User: Target, a Bacteroidota secretion system C-terminal sorting domain-containing protein: MIKKLLCVMLFLLSYGWTEAQQIATTTDNPLPLEEQLSFYPNPAKEEVQLTNTTGDLVECTVFNILGDKVVSKSLASVQTDLSLEHVPSGVYIVAFYYKGQTITERLIKE
Starting nanobody: EVQLVESGGGLVQAGGSLRLSCVASGIDISSSLAAWYRQPPGNERDWVATIFQGFIAYADSVKGRFTVSRDNAKNTLYLQMNSLEPEDTATYYCWDLIKRIWGQGTLVTVSS

Computed backbone of the complex, before any changes:
């Protein structure tokens, strides 16, 4: 009974380790994460272009200063367009989520 | 694993001052998006203040009376409340925007 539980746990850990190893090879790139994840322009008017050069999927969420999610986008490409057409003018927080890390920057919407 | 613990609430006379603390664990407050909210008795939670890096914003009802700050060495967020009014009576909550986690709250009662 203990051996069956240990085999299952080891199998699940090995499967997760294999997935983590694949992700790790893409996270070991030589550039700081802050240089791989960005957006332009800032200040922005109607849209921003989100840049993701990590080689992996990255999640991006824009928050207002009250903590409400304004828009979310999965970044599977090097460049992704994000519309701000219906976003009121003001100060926002752009958060990139990648492998347990979070990069945040201030966005000014005009 | 992420935890926020508020303290410093209590009973105070109108016109008085209190300083609330929010000690964070499992997250680095210096890179965190943090906010203070309050819930008056029988009402919804209202936003009070947000701090993010060098950006700070306050609700109109507390501008000039409340000051948010942080001590990165202690991983602690503060809310200095001056010129307290009975309308400031509420349970005050610390909130992390990225992890979307609340603290337990600390009660502030302002008597006239």
């Amino acid at each position: 009974m203990i051996k069956k539980l240990l085999c299952v746990m080891l199998f699940l850990l090995s499967y997760g380790w294999t997935e983590a190893q694949q992700i790790a090879t893409t996270t070991d790139n030589p550039l700081p994460l802050e240089e791989q994840l960005s957006f332009y322009p800032n200040p922005a008017k109607e849209e921003v272009q989100l840049t993701n050069t990590t080689g992996d999927l990255v999640e991006c969420t824009v928050f207002n200063i009250l903590g409400d999610k304004v828009v979310s986008k999965s970044l599977a490409s090097v460049q992704t367009d994000l519309s701000l057409e219906h976003v009121p003018s003001g100060v926002y927080i752009v958060a990139f989520y990648y492998k347990g890390q979070t990069i945040t920057e201030r966005l000014i919407k005009e | 694993e992420v935890q926020l613990v508020e303290s410093g609430g209590g009973l105070v006379q109108a016109g008085g001052s209190l300083r609330l603390s929010c000690v964070a664990s499992g997250i680095d407050i210096s890179s965190s998006l943090a906010a203070w909210y309050r819930q008056p008795p029988g009402n919804e939670r209202d936003w009070v203040a947000t701090i993010f890096q060098g950006f700070i914003a306050y609700a109109d009802s507390v501008k000039g009376r409340f000051t948010v700050s942080r001590d990165n060495a202690k991983n602690t967020l503060y809310l200095q409340m001056n010129s307290l009014e009975p309308e400031d009576t509420a349970t005050y909550y610390c909130w992390d925007l990225i992890k979307r986690i609340w603290g337990q709250g600390t009660l502030v009662t302002v008597s006239s």
Where do they meet?

Expert: The binder covers target strand residues including F63, V91, I93 and T104, and the loop from I65 to K69. Numbering is sequential along each chain, without an antibody scheme. All structures and outcomes here are computed, not measured.

User: Binder F52 in CDR2 packs against target I93, T104, E105 and R106, and L97 in CDR3 against G67. Gain, loss or no change from F52Y/L97V?

Expert: A large predicted gain, so this becomes the parent sequence. Y52 keeps I93 and T104 and hydrogen-bonds to T104, while binder V97, L33 and I98 all reach target F63. The hydroxyl and snugger packing may both help.

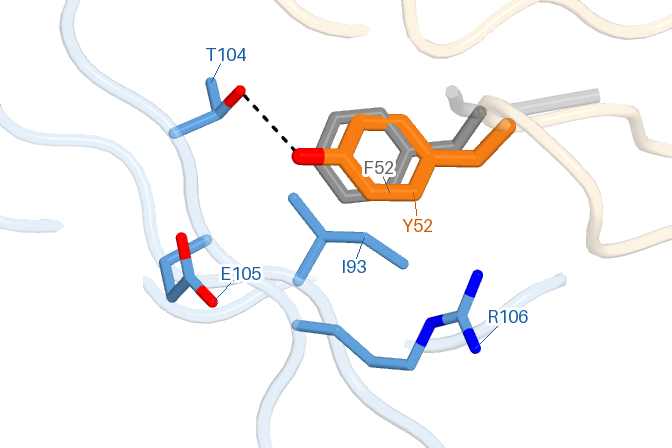
F52Y beside target I93, T104, E105 and R106, with the old side chain gray, the new orange and the target blue. Dashes in these pictures mark polar contacts in a single prediction; the description keeps to bonds found in a majority of the models.

User: S31 in CDR1 only grazes target T104. Is the binder improved by S31R?

Expert: It appears not; predicted binding worsens. Arginine also just brushes T104, so the contacts don't explain the loss.

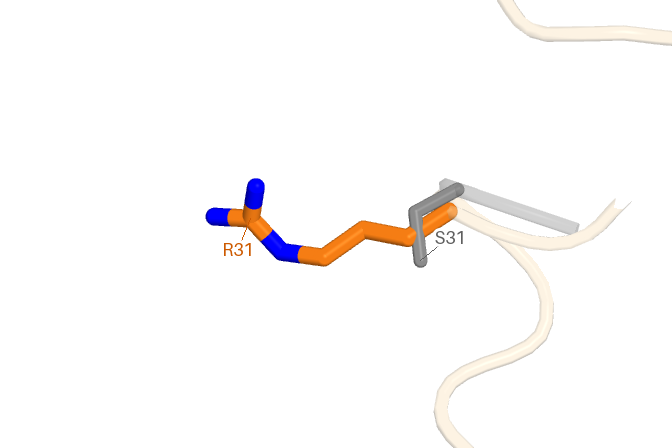
S31R, with no target residue near enough to draw.

User: W95 in CDR3 rests on target G67. Is W95H a gain or a loss?

Expert: A predicted loss. Histidine makes no lasting target contact. Despite new contacts elsewhere, binder Y37 and Y52 lose hydrogen bonds to target L66 and T104. Tryptophan's broad ring probably helps seat the loop.

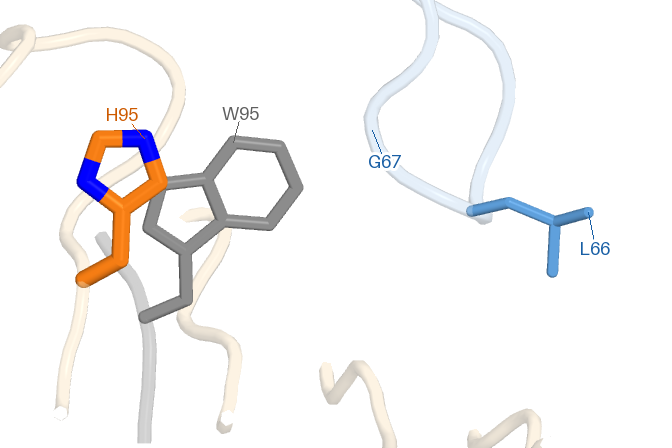
W95H near target L66 and G67.

User: L33 in CDR1 touches target F63 and I93. Is L33M worth synthesizing for tighter binding?

Expert: Likely so; predicted binding improves, and it joins the parent sequence. Methionine keeps both contacts and adds I65, its flexible chain plausibly fitting this hydrophobic patch better.

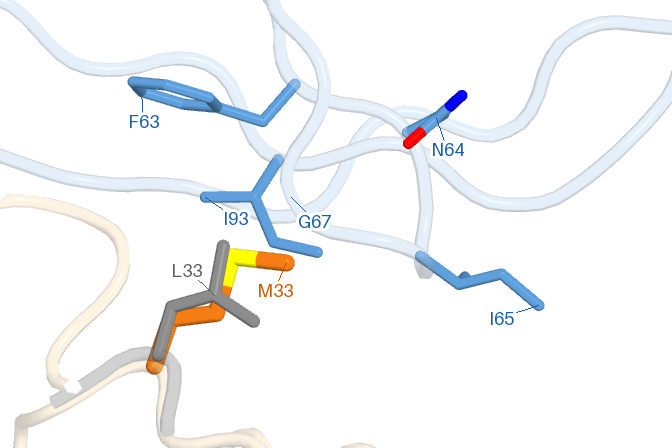
L33M among target F63, I65 and I93.

User: Y52 now packs against target I93, T104 and R106, hydrogen-bonding to T104 and the E105 backbone. Gain or loss from Y52E?

Expert: A predicted loss. Glutamate keeps I93 and the T104 hydrogen bond but forms no salt bridge with R106, suggesting the ring's packing matters.

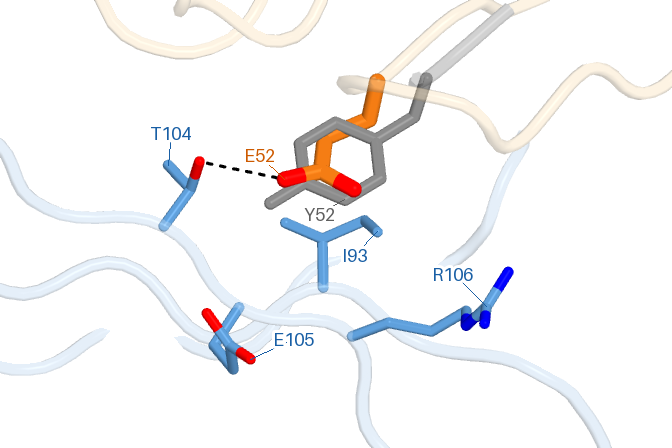
Y52E near target I93, T104, E105 and R106.

User: F55 in CDR2 lies against target I65 and V91. Does F55M improve the binder?

Expert: It appears not; the prediction barely moves, and the parent sequence stays. Methionine covers the same residues, so a ring seems dispensable here.

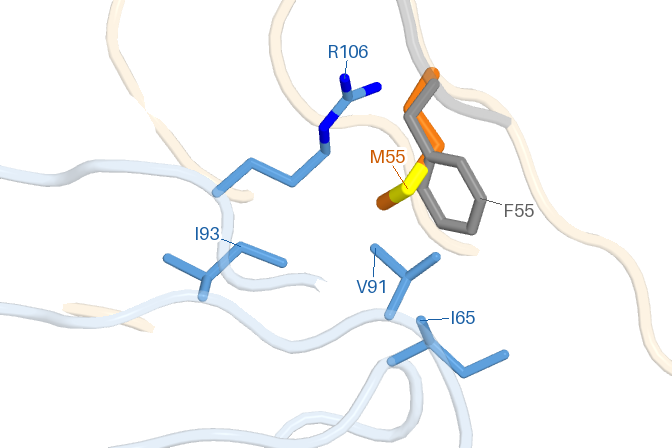
F55M near target I65 and V91.

User: T50 in CDR2 packs against target I65 and hydrogen-bonds to its backbone. Which way does T50G go, in your view?

Expert: Toward a large predicted loss, with no reliable binding pose. Glycine has no side chain for either interaction, which probably unmoors the loop.

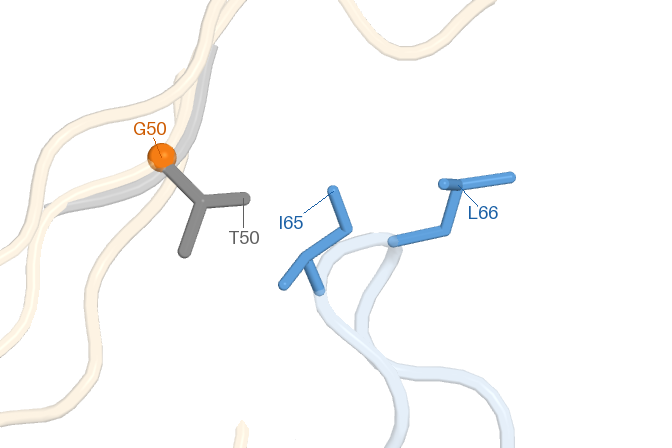
T50G laid onto the earlier pose, near target I65 and L66.

User: M33 touches target F63, I65 and I93, and Y52 spans I93 and T104 to R106. Is M33H/Y52K worth making?

Expert: No, predicted binding is far worse, and the binder's placement becomes uncertain. Both put polar groups against hydrophobic surface, and R106 may repel lysine, but their effects can't be separated.

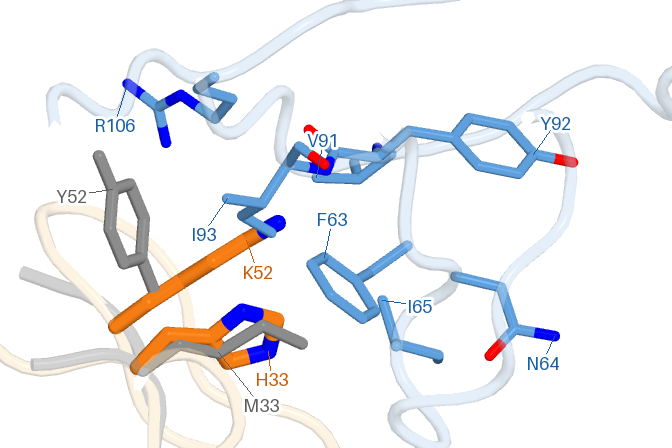
M33H/Y52K laid onto the earlier pose, near target F63, I65, I93 and R106.

User: I98 in CDR3 touches target F63, A95, Y97, T102 and T104, and its backbone hydrogen-bonds to Y97. Paired with another substitution at M33, is there a gain, loss or no change from M33F/I98L?

Expert: Essentially no predicted change, so neither is kept. F33 loses I65, while L98 retains only F63, T104 and the backbone bond. Staying hydrophobic may suffice, though opposing effects could cancel.

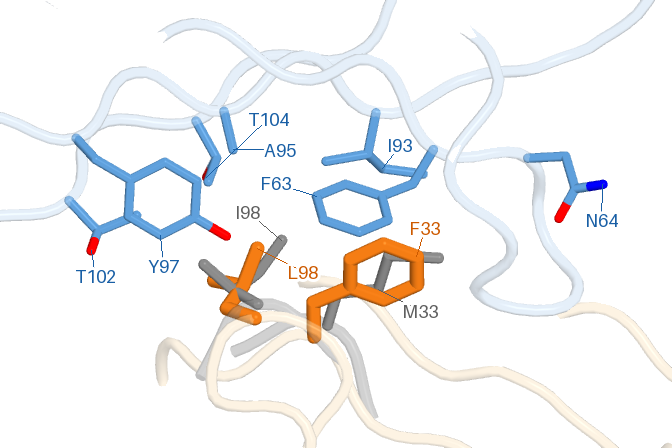
M33F/I98L near target F63, I93, Y97 and T104.

User: R100 in CDR3 packs against target F63 and the like-charged K69, and hydrogen-bonds to the G67 backbone. Is R100P an improvement?

Expert: It appears not; predicted binding worsens sharply, without a dependable pose. Proline removes the charge but cannot donate that hydrogen bond, and may distort CDR3.

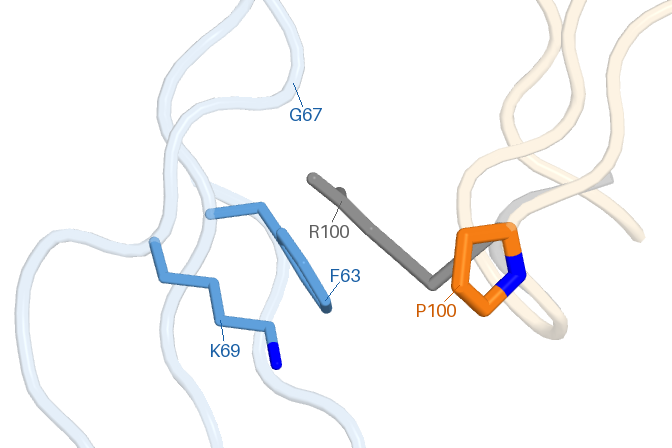
R100P laid onto the earlier pose, near target F63, G67 and K69.

User: Binder V97 sits against target F63 and G67. Would you call V97K a gain or a loss?

Expert: A large predicted loss, leaving no convincing complex. Lysine probably buries a long, charged chain where a compact hydrophobic one fits.

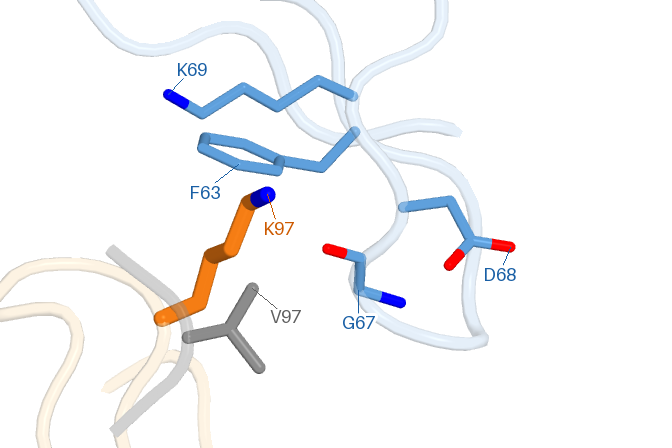
V97K laid onto the earlier pose, near target F63, G67, D68 and K69.

User: F55 covers target I65 and V91, and R100 meets F63, G67 and K69. Is F55V/R100K worth synthesizing?

Expert: No, it is predicted to bind far worse, with no settled pose. Valine may be too short, or lysine a poor stand-in for arginine's flat, hydrogen-bonding tip.

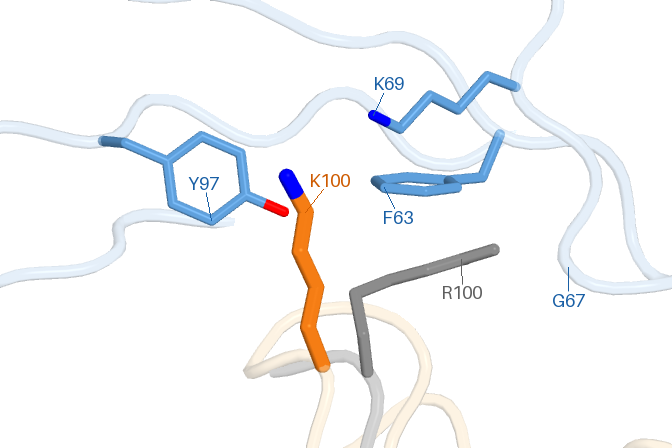
R100K near target F63, G67 and K69.

User: S31 skims target T104, and V97 contacts F63 and G67. Gain or loss from S31N/V97N?

Expert: A large predicted loss, and the pose is unreliable. A polar amide against F63 would fit the V97K result, but S31N may contribute.

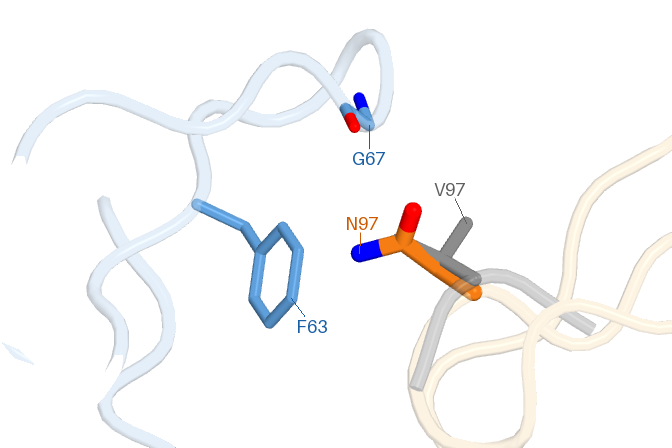
V97N near target F63 and G67.

User: W95 lies on target G67, and I98 stretches from F63 to T104. Does W95V/I98T improve things?

Expert: It appears not; predicted binding falls steeply, with no trustworthy placement. Both shrink hydrophobic side chains, so either could leave a gap.

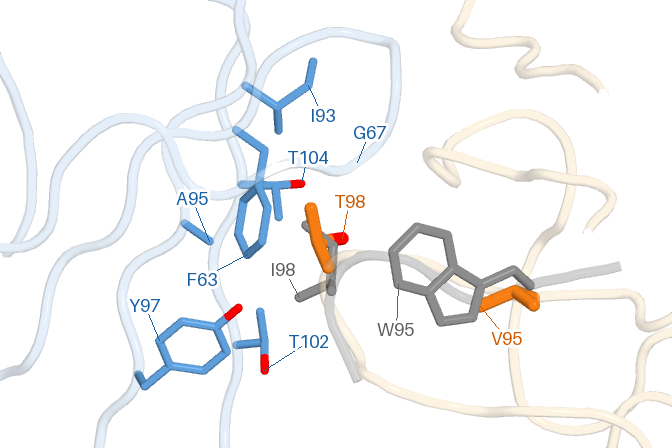
W95V/I98T near target F63, G67, I93 and T104.

User: Y52 packs on target I93, T104 and R106 and hydrogen-bonds to T104 and E105. Is Y52T a gain or a loss?

Expert: A predicted loss. Threonine touches only I93, and binder M33 and T50 stop packing on target I65. A hydroxyl without the ring's reach seems insufficient.

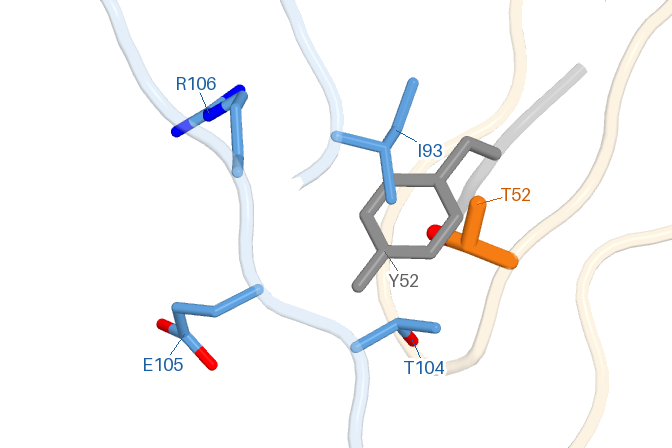
Y52T near target I93, T104, E105 and R106.

User: F55 meets target I65 and V91, and I98 meets F63, A95, Y97, T102 and T104. Is F55L/I98F worth making for tighter binding?

Expert: Likely so; predicted binding improves, and both enter the parent sequence. L55 keeps only I65. F98 trades packing on target Y97 for I93 and retains the backbone hydrogen bond. Its ring may fill the hydrophobic patch better, though neither substitution is tested alone.

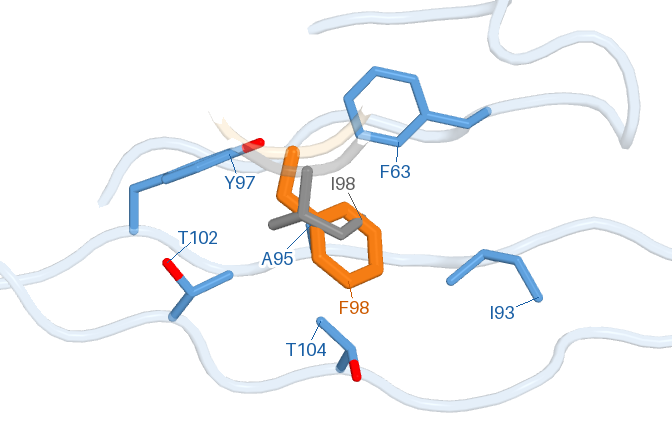
I98F among target F63, I93, A95, Y97, T102 and T104.

User: F98 covers target F63, I93, A95, T102 and T104, while neighboring K99 grazes target G100 and T102. Gain, loss or no change from F98Y/K99R?

Expert: A large predicted loss. Y98 loses I93 and A95, and R99 makes no consistent contact. The hydroxyl may fit poorly in this nonpolar spot, although K99R could share responsibility.

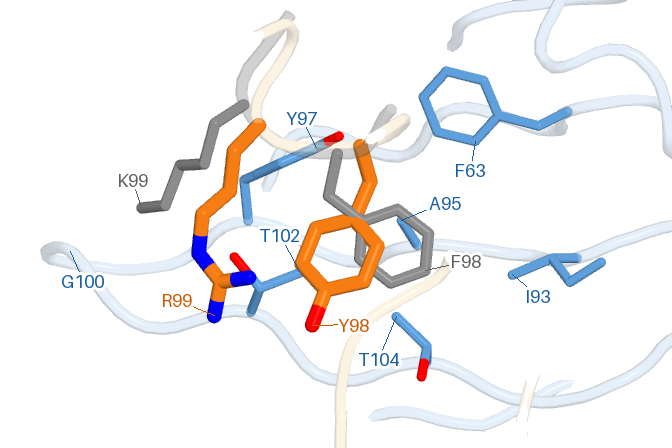
F98Y/K99R near target F63, I93, A95, G100 and T102.

User: Which candidate comes out best?

Expert: L33M/F52Y/F55L/L97V/I98F, which has a confidently modelled interface and is predicted to bind far better than the start.
Its sequence: EVQLVESGGGLVQAGGSLRLSCVASGIDISSSMAAWYRQPPGNERDWVATIYQGLIAYADSVKGRFTVSRDNAKNTLYLQMNSLEPEDTATYYCWDVFKRIWGQGTLVTVSS

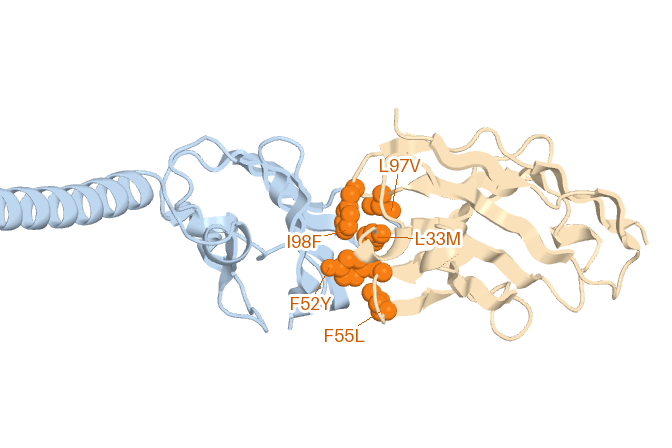
The final complex, target pale blue and binder pale orange, with side chains that differ from the start as orange spheres.

User: What does this target want from a binder?

Expert: The predictions favor hydrophobic cover over target F63, I65 and I93: flexible methionine at binder position 33, compact valine at 97 and phenylalanine at 98, with leucine, methionine or phenylalanine tolerated at 55. At 52 they favor tyrosine, which both packs and hydrogen-bonds to target T104.

They also favor gripping the target loop, with binder Y37, T50 and R100 hydrogen-bonding to the backbones of L66, I65 and G67 respectively, and binder W47 and W95 packing alongside.

They disfavor shrinking binder positions 50, 52 or 95, proline at 100, lysine at 97 and arginine at 31. Polar side chains at 33 or 98 also look risky, though that evidence comes only from paired substitutions.